The target is a STAS domain-containing protein.

Target sequence: MAFDISLGINGSTTVVRLEGELNDREVQSLRRVVDQAVAQGPRRLVVDVHALDALVPAGLRCLAFAQQHLPATSHIVIEGASPVLHDRLRLAGLDRSMTIVVRDEQLVGV

Starting binder sequence: DPLAGLFVINLRADNGNLLMVLSKSPESFVAKVKDFVSKQPVTVERARRALEKSRRLNPAFTEADIEEVLGVVRAR

Predicted structure:
Amino acid sequence: MAFDISLGINGSTTVVRLEGELNDREVQSLRRVVDQAVAQGPRRLVVDVHALDALVPAGLRCLAFAQQHLPATSHIVIEGASPVLHDRLRLAGLDRSMTIVVRDEQLVGV
Amino acid sequence: DPLAGLFVINLRADNGNLLMVLSKSPESFVAKVKDFVSKQPVTVERARRALEKSRRLNPAFTEADIEEVLGVVRAR
């Protein structure tokens, strides 16, 4: 299993990087990282998903949690969403409050 | 335990920057920590403390892994 999640805090920007498959077993790990990111009160939260292969519905709820617990002046950016992930984020309504940047052109996953 | 089988670290640099990693891959874990300490002002003592905690949480993270990361800190 190649699941990997990391958080980097640099000033007012926090970057959460998700890699591999986030199934139900990994949701608590994602929640721990999201809790830490929210606790920092960043002005900008970047969720880097260039290497994310799958995200279960509970994982989407963790991102919604981040949105709900950050002030309206904070910006959440999802960077590197695959087309499939982008569609799922849109269906969940998260694109109304987050900026979603689709993964650049690479259909072969590099 | 939600952390079972994971390699985990929280490491704060002197400038306030923070790294947190939760990973099933020891290779990815070591690579991410090495990258952070290569770019951030982290003392050997602070790095060692965090790395030893990571090992206490998951002994599959070895003393050799710790020394590999500390080598990067010392080489900065």

All structures and outcomes described here are computed predictions, and none has been measured.

## Variant 1: L18E

L18E, in the binder's second strand, leaves predicted binding about the same. Leucine rests against target L7, I9 and Q36, whereas glutamate keeps only the contact and backbone hydrogen bond with I9. The extra packing appears dispensable, and the starting design remains the reference, the best design so far.

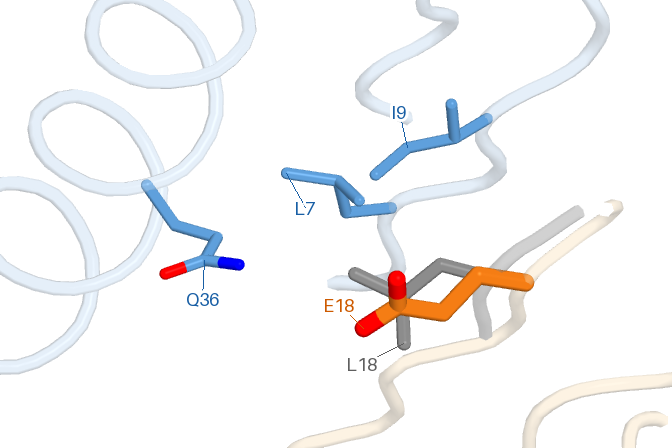
L18E beside target L7, I9 and Q36, with the old side chain gray, the new one orange and target residues blue. These views use one predicted model apiece and draw its polar contacts as dashes; the discussion ignores those that don't recur across predictions.

## Variant 2: M20A

M20A, further along that strand, is predicted to impair binding. Methionine reaches target L7, R32, V33 and Q36, but alanine reaches only L7, keeping the backbone hydrogen bond there. Binder L18 also loses contact with target Q36, and a new hydrogen bond to it from binder N10 apparently cannot compensate.

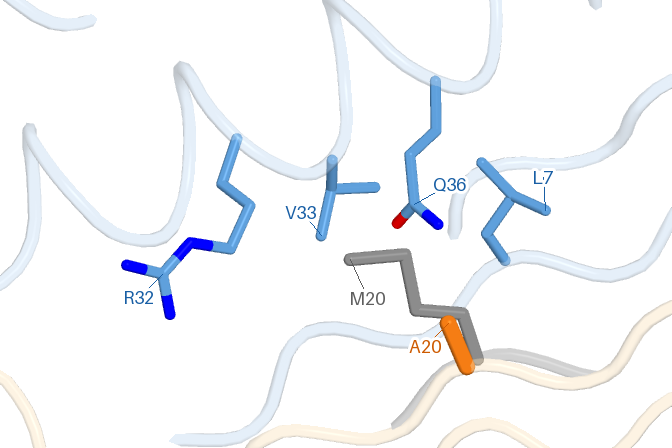
M20A with target L7, R32, V33 and Q36.

## Variant 3: M20I

With M20I, the modelled interaction gets weaker. Isoleucine retains target L7 and Q36 but misses R32 and V33, and binder L18 again loses target Q36. Hydrophobicity alone seems insufficient, perhaps because a shorter, branched side chain fits the target helix less well.

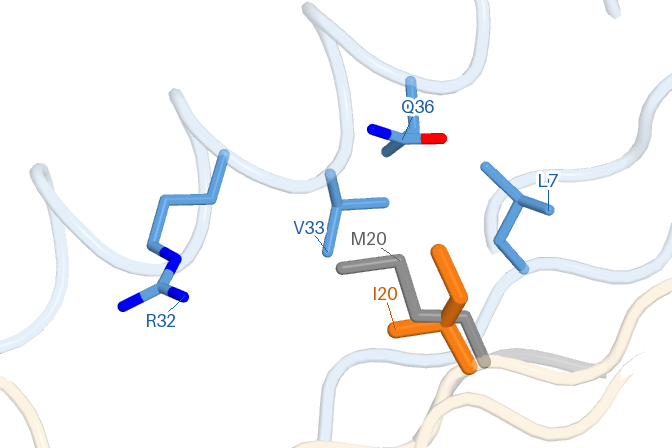
M20I with target L7, R32, V33 and Q36.

## Variant 4: L18P

L18P is expected to hurt. Like glutamate, proline touches only target I9, but it lacks an amide hydrogen, and the backbone hydrogen bond to I9 disappears. The comparison suggests that strand pairing matters more here than side-chain packing.

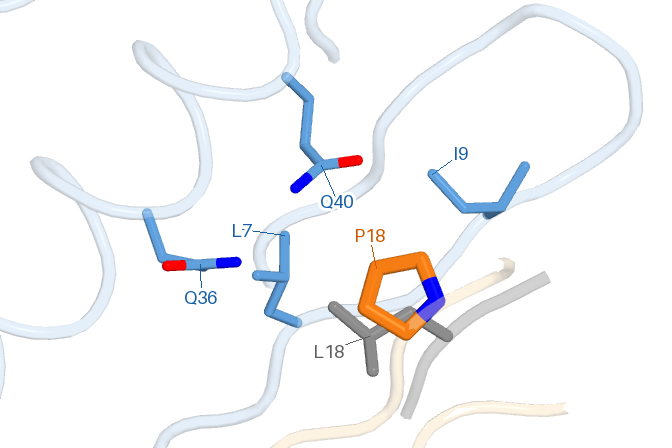
L18P near target L7, I9, Q36 and Q40.

## Variant 5: N10K

N10K, in the binder's first strand, is predicted to improve binding. Asparagine has no consistent partner in the reference, while lysine donates a hydrogen bond to target Q36, probably helped by its greater reach. This variant becomes the reference.

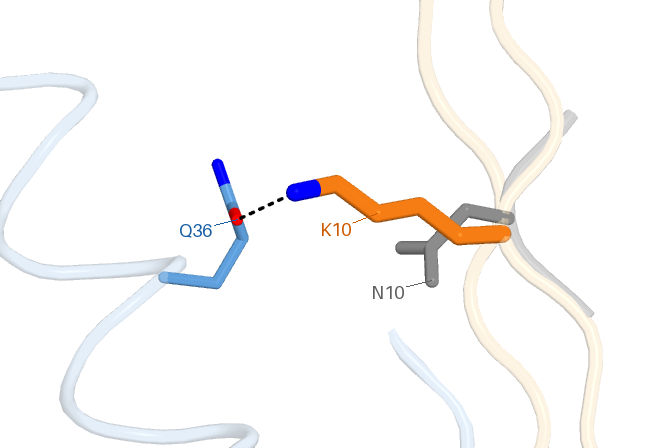
N10K beside target Q36.

## Variant 6: M20F

M20F brings a predicted loss. Phenylalanine keeps methionine's backbone hydrogen bond and its contacts with target L7, V33 and Q36, while binder K24 no longer lies near the similarly charged target R25. These contacts do not explain the loss, though a rigid ring may fit less comfortably than a flexible chain.

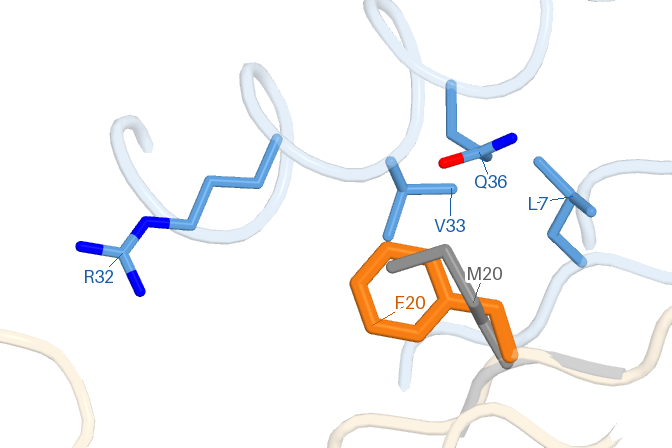
M20F among target L7, R32, V33 and Q36.

## Variant 7: K24F

K24F, in the loop after the binder's second strand, is predicted to impair binding severely. Lysine lies against target F3, shares a backbone hydrogen bond with it and forms a salt bridge with target E26, despite the nearby positive R25. With phenylalanine, the binder cannot be placed reliably, so its contacts are unknown. An aromatic ring may be ill suited to these charged surroundings.

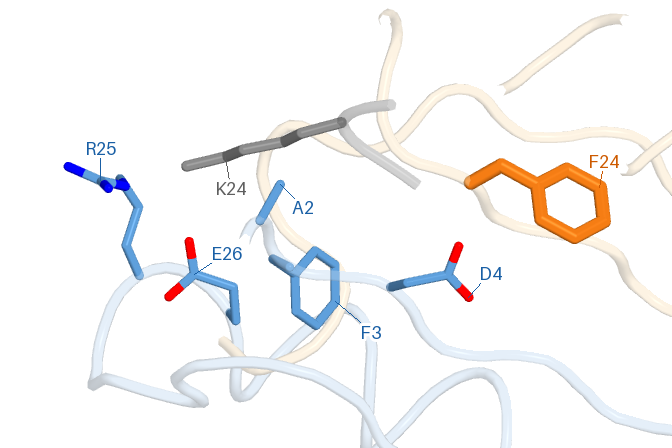
K24F laid onto the reference's pose, with target A2, F3, D4, R25 and E26.

## Variant 8: M20A

M20A, now in a binder carrying K10, produces a large predicted loss. Alanine removes most of the side chain that meets target L7, V33 and Q36, and no dependable bound arrangement emerges. The direction matches variant 2, but the greater size is unexplained.

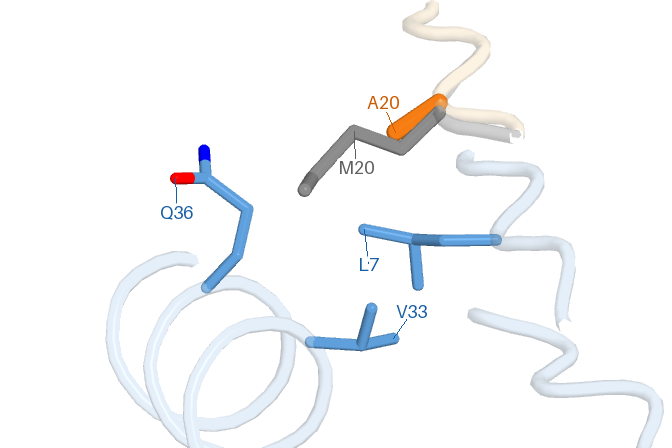
M20A with target L7, V33 and Q36.

## Variant 9: V21L

The modelled interaction weakens with V21L, in the binder's second strand. Valine only grazes target D4, I5 and S6. Leucine settles against S6, but binder S23 loses its packing against target D4, suggesting that the added bulk disturbs a neighbouring contact.

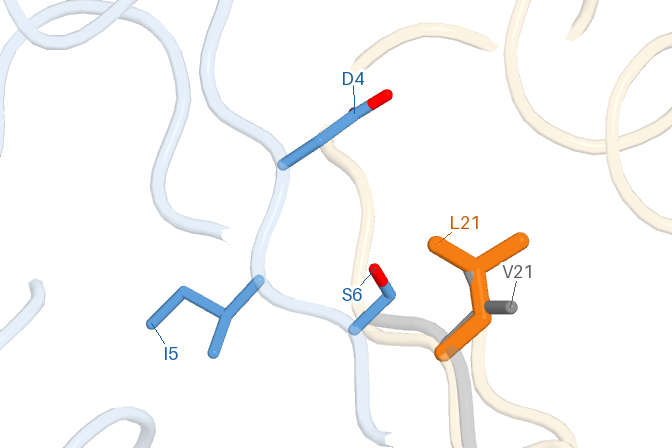
V21L opposite target D4, I5 and S6.

## Variant 10: L3I

L3I, in the binder's N-terminal loop, makes little predicted difference. Leucine brushes target S29 and isoleucine brushes target R32, so neither hydrophobic side chain seems to contribute much. The reference is unchanged.

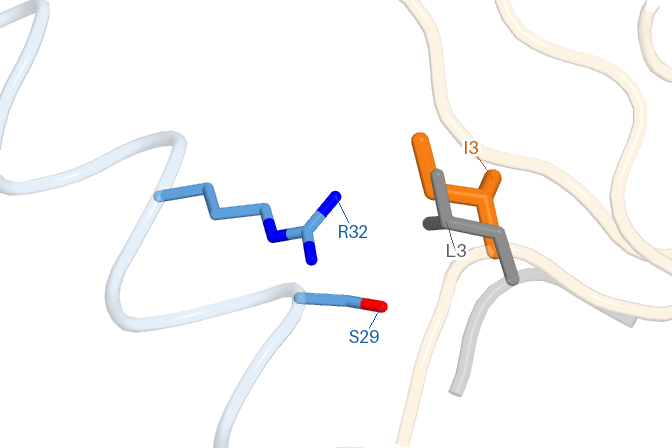
L3I near target S29 and R32.

## Variant 11: L3E

L3E is expected to help. Glutamate replaces a glancing contact at target S29 with a salt bridge to target R32, although binder K24 loses its bridge to target E26. A complementary charge seems more useful here than either hydrophobic residue. The reference now carries L3E/N10K.

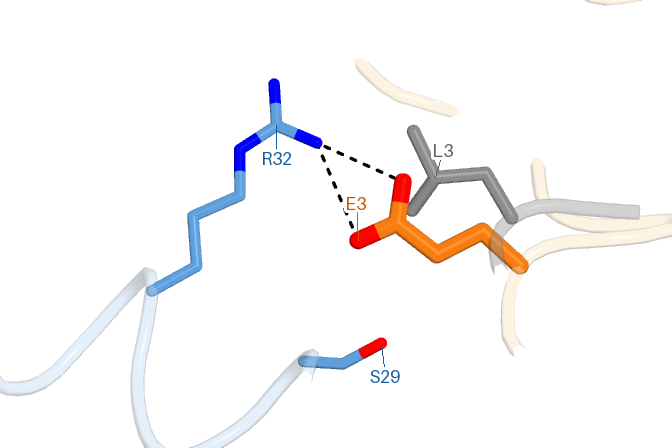
L3E near target S29 and R32.

## Variant 12: M20F

On the new reference, M20F is again predicted to impair binding. Both side chains meet target L7, R32, V33 and Q36, and the backbone hydrogen bond persists. The partners offer no explanation, leaving shape or flexibility as a possible cause.

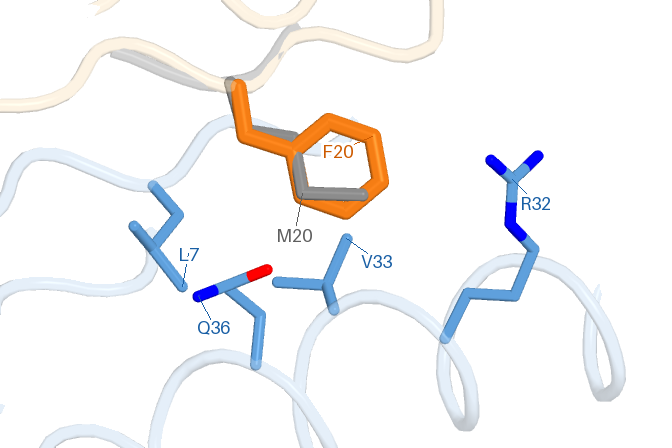
M20F with target L7, R32, V33 and Q36.

## Variant 13: K32R

K32R, in the binder's first helix, makes the modelled interaction much weaker. Lysine forms salt bridges with target D4 and E19. Arginine loses both yet stays near the positive target R17, and the restored bridge between binder K24 and target E26 does not make up the difference. Charge is conserved, so the bulkier guanidinium group probably fits this site poorly.

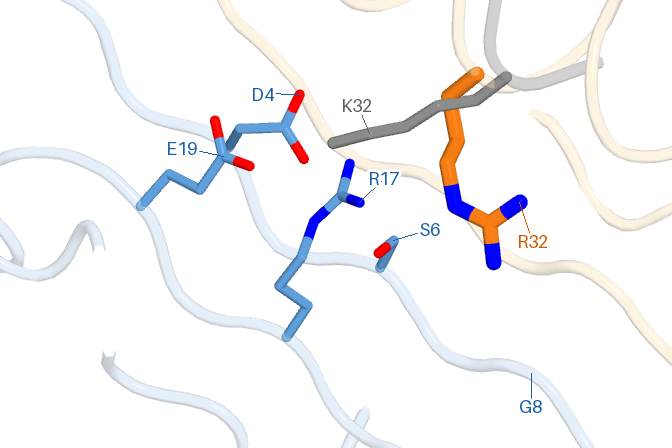
K32R with target D4, S6, G8, R17 and E19.

## Variant 14: K10N

The reversion K10N is expected to hurt. It removes the hydrogen bond to target Q36, and binder M20 loses contact with target R32. Together with variant 5, this supports lysine at position 10, and the reference keeps it.

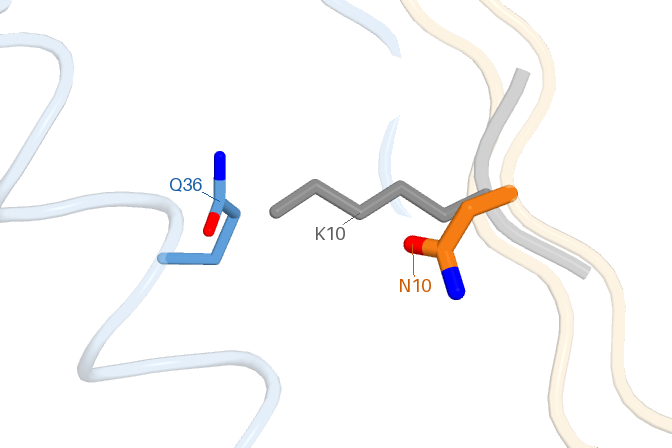
K10N beside target Q36.

## Variant 15: S28K

S28K, in the binder's first helix, gives a predicted gain. Serine hydrogen-bonds to target D4, whereas lysine lies along D4 and forms a salt bridge with target E19. Binder K32 also gains a hydrogen bond to target S6, while binder M20 loses its packing against target L7. A second lysine appears to suit this acidic patch, and the mutation joins the reference.

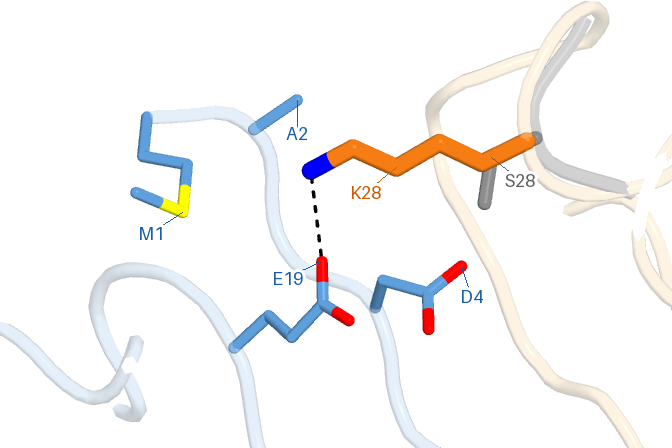
S28K with target M1, A2, D4 and E19.

## Variant 16: L22W

L22W, in the binder's second strand, is expected to hurt greatly. Tryptophan retains leucine's backbone hydrogen bond to target I5 and its packing against I5 and S29, and adds target V33. Binder M20 regains its packing on target L7, but binder K10 loses its hydrogen bond to target Q36. The large ring may crowd the interface, though the contacts explain the loss only in part.

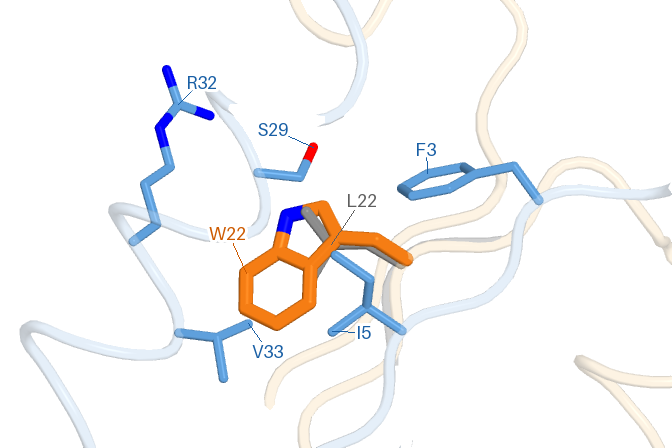
L22W among target F3, I5, S29, R32 and V33.

## The resulting design

The best design is variant 15, carrying L3E/N10K/S28K, and its modelled interaction is much stronger than that of the starting binder.

Final sequence: DPEAGLFVIKLRADNGNLLMVLSKSPEKFVAKVKDFVSKQPVTVERARRALEKSRRLNPAFTEADIEEVLGVVRAR

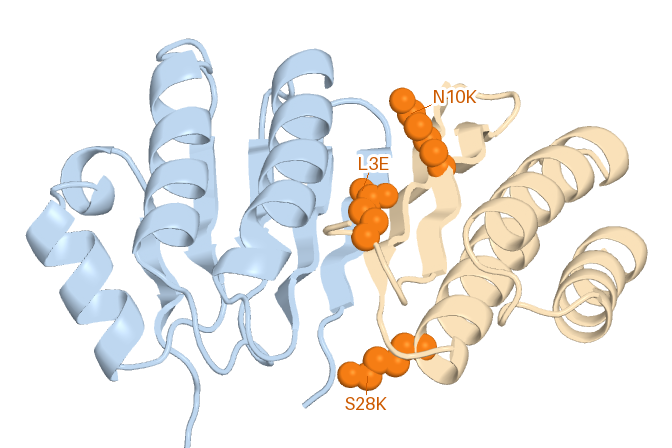
The final complex, with the target pale blue, the binder pale orange and the L3E/N10K/S28K side chains as orange spheres.

The predictions favor a binder that pairs a strand with the target's N-terminal segment, with backbone hydrogen bonds from binder positions 18, 20, 22 and 24 to target I9, L7, I5 and F3, respectively. Position 18 accepts leucine or glutamate, while position 20 prefers long, flexible methionine against the target helix. Among the residues compared, moderately sized valine and leucine suit positions 21 and 22, and lysine suits position 24.

Around this strand, the predictions favor charged side chains that reach complementary partners: glutamate at binder position 3 for target R32, lysine at 10 for target Q36, and lysines at 28 and 32 for the target's acidic D4 and E19. They disfavor proline at 18, shorter, branched or aromatic replacements at 20, extra bulk at 21 or 22, phenylalanine at 24 and arginine at 32.